Scientist: The target is a winged helix-turn-helix domain-containing protein from Bacillota, possibly just one domain of it: MNQSFSLGDLYIDYDKRIVTVVGKAVHLTPIEYRIIVLLSLNAGTVLTHEFLCRELWGPYAGKSKALRVNVANLRRKIEKNTADPQYILTEMGVGYRMLEEI

The starting binder is a nanobody, numbered sequentially along its chain: EVQLLESGGGLVQAGDSLRLSCAASGRTSIIKGMGWFRQAPGKEREFVAAIIFGLDTTYYADSVKGRFTISRDNAKNTVYLQMNSLKPEDTAIYYCAAARKGLAGRYPLPDLYDYWGQGTQVTVSS

A model of the two together, with the target as the first chain:
């Protein structure tokens, strides 16, 4: 079924759990990988902090700070300029969204 | 152009098990998740279970938790619904559905599924 995602230079192989940027493999921690999978499968939709935390750490986890740190680390690995991100946008006060096109 | 074909329905006794299959064909690479819905006579179509591709996260209606299990076979483009401990109130037409977009917390909403099977009848007698 659906086994990959492409957006600009970002590529994800869901079956092999491989992420590349400009054709180069990028090592993601397990949490970083789960974040990029959740965002990419829902590209164009804002995923709230609460939803992401629940999916990553379960209900009642209260991991808002950990989420922000992991998204920042993920951005550093896939974005050319983290101050002007091309893939993962912050929706202020709400959550994060992956773009559908660049 | 995704086609979904359910199979495995039938008439069984309360307490029995059945396994439903949903085979996907056509442009299956665009599917982000799949689910099962059911509709009993005189009732609205209700959510049963969903599987979201990528992390293979599964979700269930409260009425079936612990009894039903959704799974998929990556190689066969097939999703299964294992139904154990069947009750007469499980009697319904069971529909397979597939979505092109992620279902992010909205997996129970039928309107978000783009493709539907024809349904398979499950009848559970006492």
């Amino acid at each position: 079924m659906n086994q990959s995602f492409s957006l600009g230079d970002l590529y994800i192989d869901y079956d092999k759990r491989i992420v590349t940027v400009v054709g180069k493999a990028v090592h993601l921690t397990p949490i970083e990988y789960r974040i990029i999978v959740l965002l990419s499968l829902n590209a164009g939709t804002v995923l709230t902090h609460e939803f992401l935390c629940r999916e990553l750490w379960g209900p009642y986890a209260g991991k808002s700070k950990a989420l922000r740190v992991n998204v920042a680390n993920l951005r550093r690995k896939i974005e050319k300029n983290t101050a002007d991100p091309q893939y993962i946008l912050t929706e202020m006060g709400v959550g994060y969204r992956m773009l559908e096109e660049i | 152009e995704v086609q979904l074909l359910e199979s495995g329905g039938g008439l069984v006794q309360a307490g029995d098990s059945l396994r439903l299959s949903c085979a996907a064909s056509g442009r299956t690479s665009i599917i982000k998740g799949m689910g099962w819905f059911r509709q009993a006579p005189g009732k609205e179509r209700e959510f049963v279970a969903a599987i979201i591709f990528g992390l293979d996260t599964t979700y269930y209606a409260d009425s079936v938790k612990g009894r039903f299990t959704i799974s998929r076979d990556n190689a066969k483009n097939t999703v299964y619904l294992q139904m154990n401990s069947l009750k007469p109130e499980d009697t319904a037409i069971y529909y397979c559905a597939a979505a092109r977009k992620g279902l992010a917390g909205r997996y129970p909403l039928p309107d978000l599924y783009d493709y539907w099977g024809q349904g398979t009848q499950v009848t559970v007698s006492s």

Colleague: All the structures and outcomes we discuss are computed predictions about the binding interface, not measurements.

Scientist: What happens with Leu55→Met in the binder's CDR2 and Gly102→Trp in CDR3?

Colleague: Leu55 rests against the target's Arg34, Val37 and Leu38, and Gly102 makes a backbone-to-backbone hydrogen bond with target Leu41. Predicted binding is reduced, and the nanobody has no reliable placement. Tryptophan may crowd that close backbone approach, though either mutation could be responsible.

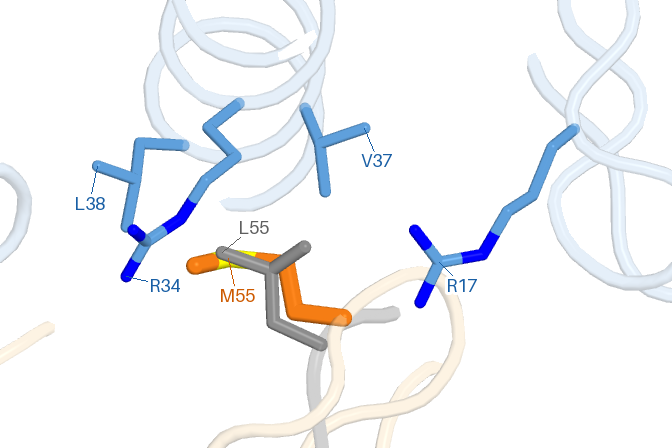
Leu55→Met beside target Arg34, Val37 and Leu38, with the old side chain gray, the new one orange and target residues blue. These views use one predicted model apiece and draw its polar contacts as dashes; the text counts only contacts that most of the models share.

Scientist: And Ile31→Leu in CDR1 with Tyr59→Leu in CDR2?

Colleague: Ile31 has no consistent target contact, while Tyr59 hydrogen-bonds to the target's Glu55. The pair is predicted to weaken binding and leaves the pose uncertain. Leucine has no hydroxyl to offer Glu55, a plausible but unseparated cause.

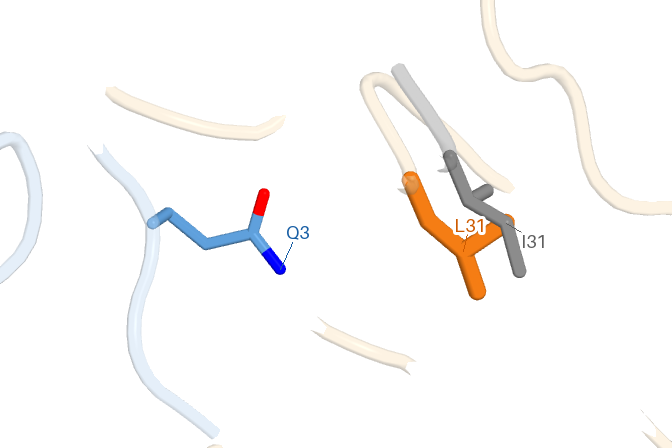
Ile31→Leu near target Gln3.

Scientist: What about Ala104→Thr alone, in CDR3?

Colleague: The backbone of Ala104 hydrogen-bonds to target Asn42. Predicted binding is reduced, with no dependable pose. Threonine branches right beside the backbone, which may be awkward here.

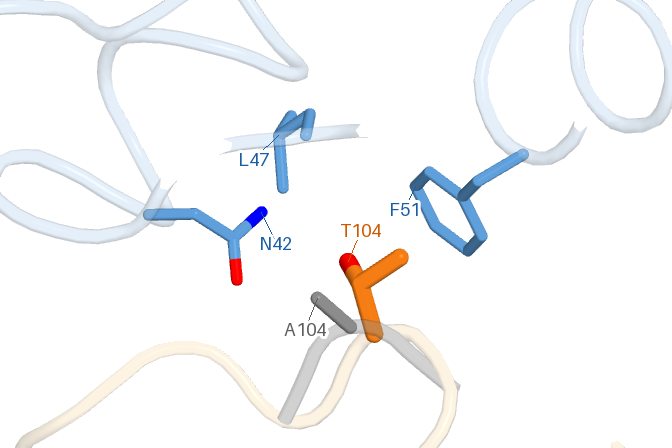
Ala104→Thr laid onto the earlier pose, with target Asn42, Leu47 and Phe51.

Scientist: Suppose CDR3 takes Lys101→Gln and Gly102→Pro.

Colleague: Lys101 only grazes target Leu41 and Glu100, and Gly102 has its backbone bond to Leu41. This is predicted to weaken binding, and no clear docking emerges. Proline restricts the backbone and lacks an amide hydrogen, so it is the likelier culprit.

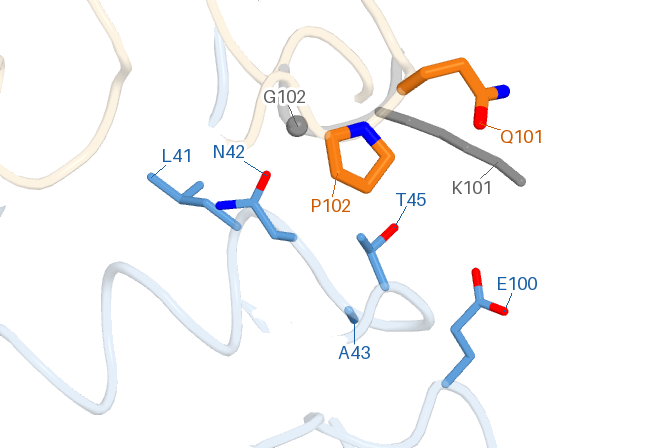
Lys101→Gln and Gly102→Pro near target Leu41, Asn42 and Glu100.

Scientist: How about Thr28→Tyr and Ser29→Tyr in CDR1, with Phe53→Gly in CDR2?

Colleague: Thr28 and Ser29 brush the target's Met1 and Asn2 respectively, and Phe53 lies against Met1. Predicted binding is reduced, and the placement is unresolved. Removing one ring and adding two elsewhere may disturb the fit around the target's N-terminus.

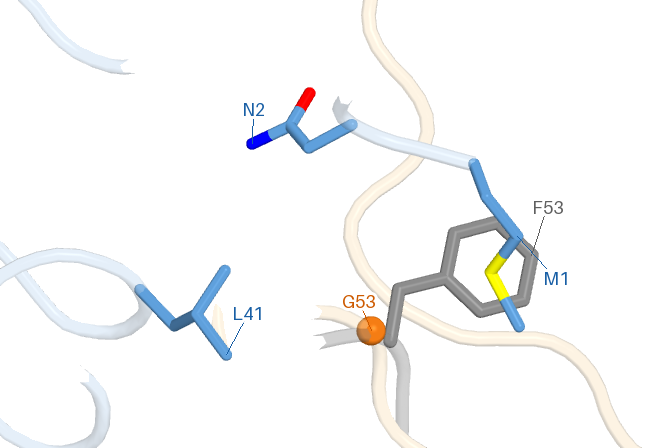
Phe53→Gly near target Met1, Asn2 and Leu41.

Scientist: And Phe53→His, Leu55→Phe and Ala104→Gly?

Colleague: These positions meet target Met1, the helix around Val37, and Asn42, respectively. The combination is predicted to weaken binding, without a trustworthy pose. With three contact sites altered, the cause stays open.

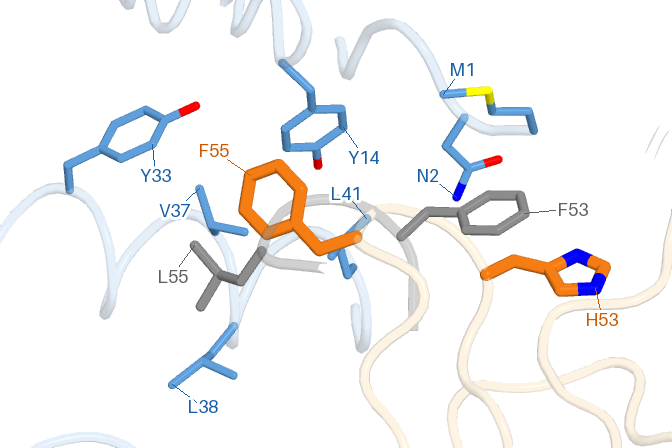
Phe53→His and Leu55→Phe near target Met1, Val37, Leu38 and Leu41.

Scientist: What comes of Gly54→Ala in CDR2, with Pro110→Glu and Asp111→Glu in CDR3?

Colleague: Gly54 just skims target Tyr14, Val37 and Leu41, and the other two have no regular contact. Predicted binding is greatly improved, making this the current lead. Ala54 packs against Tyr14 and Leu41, while both glutamates stay off the target. The binder's Leu55 also reaches Leu41, Ser29's backbone bonds to target Gln3, and Lys101 bonds to the backbone of target Ala43, though binder Met34 leaves Met1. The added methyl plausibly fills a small hydrophobic gap, but no design tests it alone.

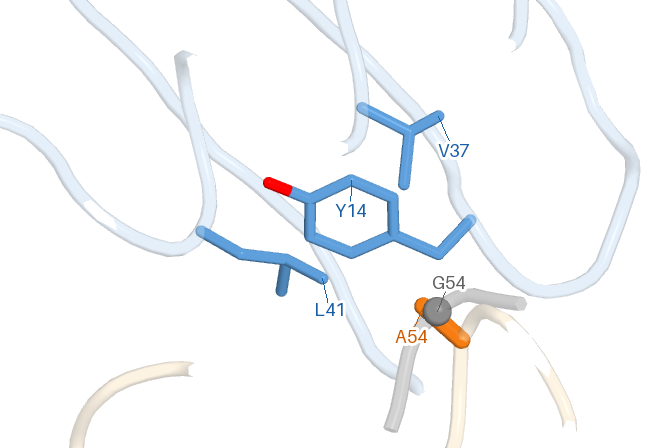
Gly54→Ala with target Tyr14, Val37 and Leu41.

Scientist: On that lead, what do Ser29→Gly, Lys101→Asn and Gly105→Asp do?

Colleague: Ser29 has its backbone bond to Gln3. Lys101 bonds to Ala43 and forms a salt bridge with target Glu100, and Gly105, in CDR3, lightly touches target Phe51. Predicted binding is sharply reduced, and the pose becomes unreliable. A looser CDR1 or a charge beside Phe51 might contribute, but the effects can't be separated.

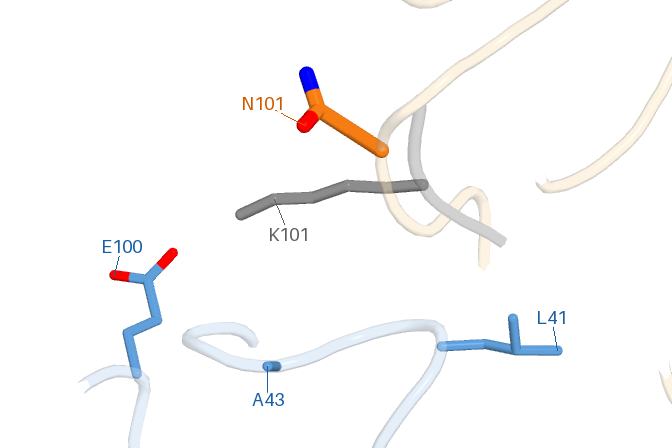
Lys101→Asn near target Leu41, Ala43 and Glu100.

Scientist: What about Thr28→Lys, Ser29→Asn and Leu55→Phe?

Colleague: Thr28 now rests on Met1, Ser29 bonds to Gln3, and Leu55 covers Arg34, Val37, Leu38 and Leu41. These mutations are predicted to weaken binding substantially, with no settled placement. A rigid ring may fit that helix poorly, although the CDR1 changes could also matter.

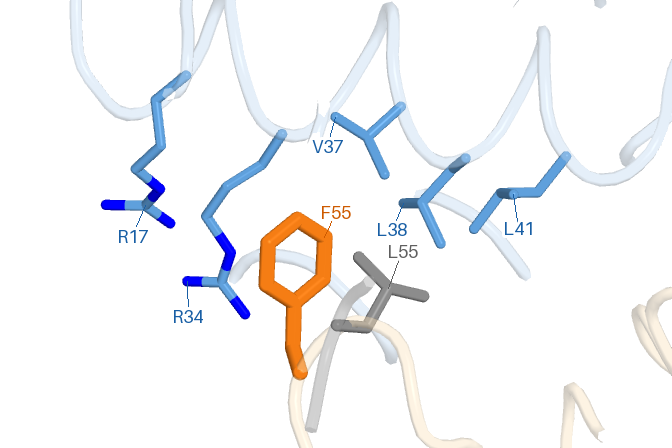
Leu55→Phe beside target Arg34, Val37, Leu38 and Leu41.

Scientist: And Leu55→Trp by itself?

Colleague: It replaces the leucine on that same helical patch. Predicted binding is heavily reduced, and no convincing pose remains. This single mutation suggests that the site needs leucine's size and shape, and that extra hydrophobic bulk is no substitute.

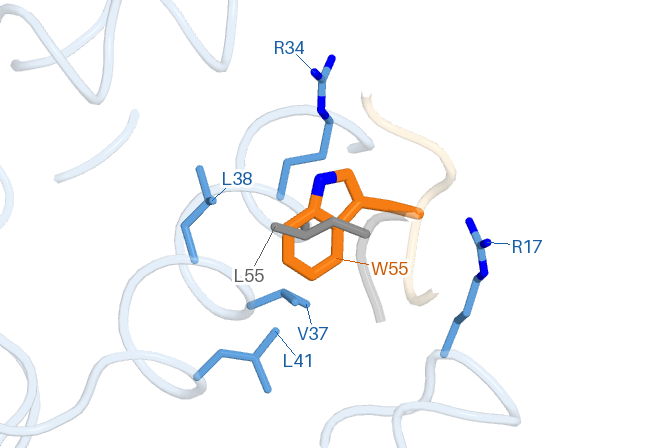
Leu55→Trp beside target Arg34, Val37, Leu38 and Leu41.

Scientist: How do Gly33→Ala in CDR1 and Leu112→Gln in CDR3 fare?

Colleague: Neither original residue keeps a contact with the target. Predicted binding is improved, and this becomes the current lead. The new residues make no lasting contact either, so the interface doesn't explain the gain. One or both may help shape the loops.

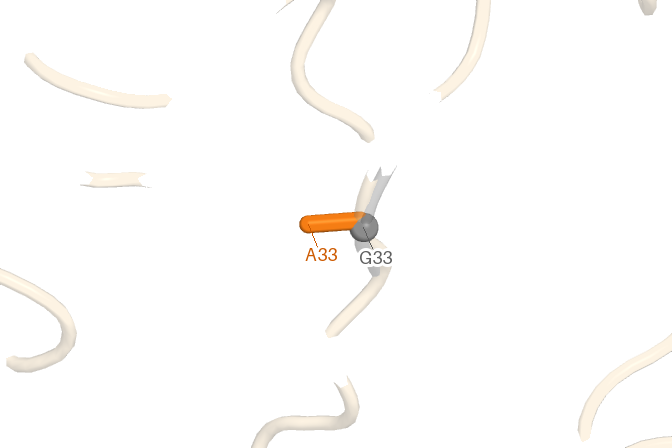
Gly33→Ala, with no target residue close enough to be drawn.

Scientist: From there, what does Ala104→Val do?

Colleague: Ala104 still bonds to Asn42 through its backbone. Valine is predicted to weaken binding markedly. It packs against target Asn42, Leu47 and Phe51, but the backbone bond disappears, as does Tyr59's bond to Glu55. As with threonine, branching may push the loop out of position, at a cost the added packing doesn't repay.

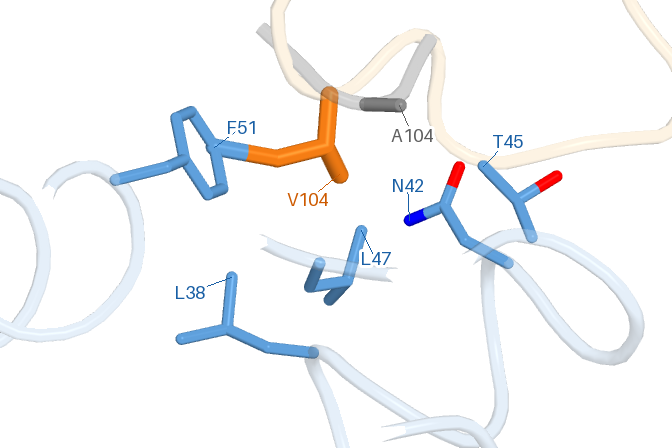
Ala104→Val with target Asn42, Leu47 and Phe51.

Scientist: And Ile52→Leu with Leu55→Trp, both in CDR2?

Colleague: Ile52 has only a glancing contact with Leu41, while Leu55 sits on Val37, Leu38 and Leu41. Predicted binding is strongly reduced, and the docking is uncertain. Tryptophan did this alone earlier, so its bulk is probably enough to explain the result.

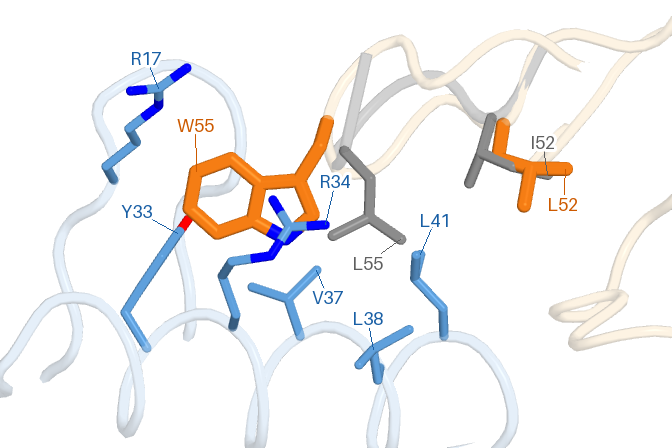
Ile52→Leu and Leu55→Trp laid onto the earlier pose, with target Val37, Leu38 and Leu41.

Scientist: What if CDR1 takes Lys32→His and Ala33→Gly?

Colleague: Lys32 hydrogen-bonds to Gln3 and lies against Leu41, while Ala33 has no stable target contact. The pair is predicted to weaken binding considerably. His32 still touches Leu41 but bonds to and packs against Asn2, and Ile31's backbone bond likewise moves from Gln3 to Asn2. Leu55 loses Leu41, and the binder's framework Asn77 loses Met1. The target's N-terminus seems to sit less favorably, though restoring Gly33 may share the blame.

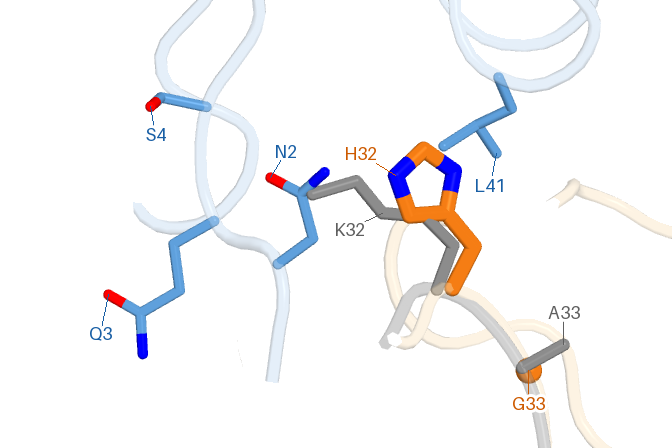
Lys32→His and Ala33→Gly near target Asn2, Gln3 and Leu41.

Scientist: What about Lys101→Thr alone?

Colleague: Lys101 has the hydrogen bond to Ala43's backbone and the salt bridge with Glu100. Threonine is predicted to strengthen binding, so this design is now the current lead. Thr101 loses both interactions and only brushes Leu41 and Asn42, so contacts don't account for the gain. Perhaps the salt bridge is worth little in water, and threonine suits the loop's shape.

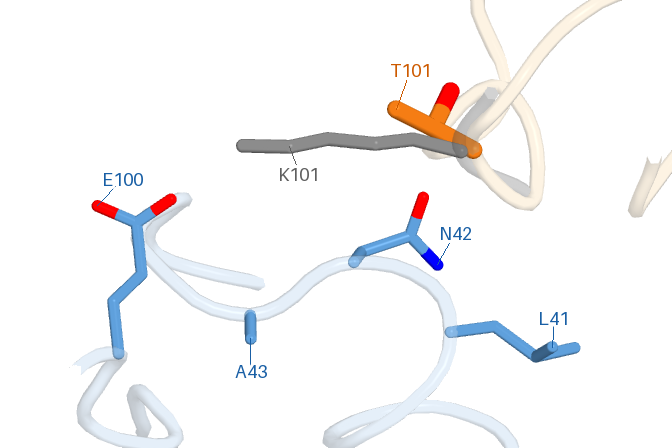
Lys101→Thr near target Leu41, Asn42, Ala43 and Glu100.

Scientist: And Lys32→Glu on that lead?

Colleague: Lys32 still bonds to Gln3 and packs against Leu41. Predicted binding is greatly reduced. Glu32 keeps Leu41 but switches to Asn2. The backbones of Ser29 and Ile31 lose their bonds to Gln3, while Thr28 and Ile31 form backbone bonds with Met1 and Asn2 respectively. Histidine came with a similar shift, suggesting that lysine's reach and hydrogen-bond donation help keep CDR1 aligned on Gln3.

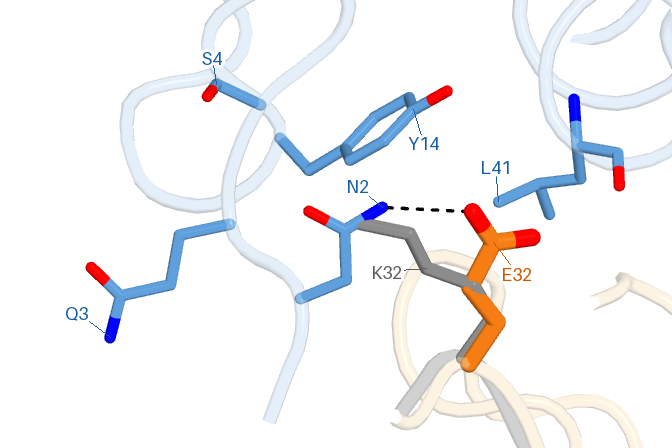
Lys32→Glu near target Asn2, Gln3 and Leu41.

Scientist: Which design comes out best overall?

Colleague: The one carrying Gly33→Ala, Gly54→Ala, Lys101→Thr, Pro110→Glu, Asp111→Glu and Leu112→Gln. Its predicted binding is greatly improved over the start, and its interface is modelled with confidence.

Its sequence is: EVQLLESGGGLVQAGDSLRLSCAASGRTSIIKAMGWFRQAPGKEREFVAAIIFALDTTYYADSVKGRFTISRDNAKNTVYLQMNSLKPEDTAIYYCAAARTGLAGRYPLEEQYDYWGQGTQVTVSS

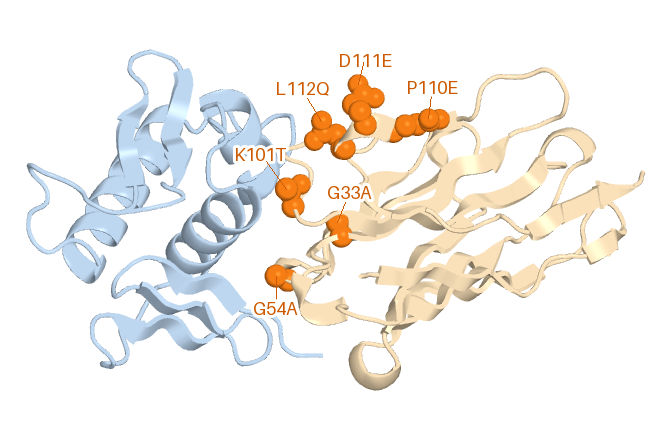
The final complex, with the target pale blue, the binder pale orange and side chains that differ from the start as orange spheres.

Scientist: So what does this target want from a binder?

Colleague: The predictions favor compact hydrophobic side chains in CDR2: Ala54 against target Tyr14 and Leu41, and Leu55 against Val37, Leu38 and Leu41. Nearby, Tyr59 supplies a hydrogen bond to target Glu55.

In CDR3, the backbone of Gly102, Leu103 and Ala104 bonds to target Asn42, with Gly102 also bonding to Leu41. That arrangement appears to need small residues at 102 and 104, and it does better with threonine than lysine at 101. In CDR1, the predictions favor Lys32, which joins the Ser29 and Ile31 backbones in holding target Gln3, while framework Asn77 rests on Met1.

They argue against aromatic bulk at binder position 55, branching at 104, and glutamate or probably histidine at 32. Tryptophan or proline at 102 also looks risky, though neither appears alone. Extra packing or a salt bridge is not automatically a gain here, and the predictions favor preserving the hydrogen bonds to Gln3 and Asn42.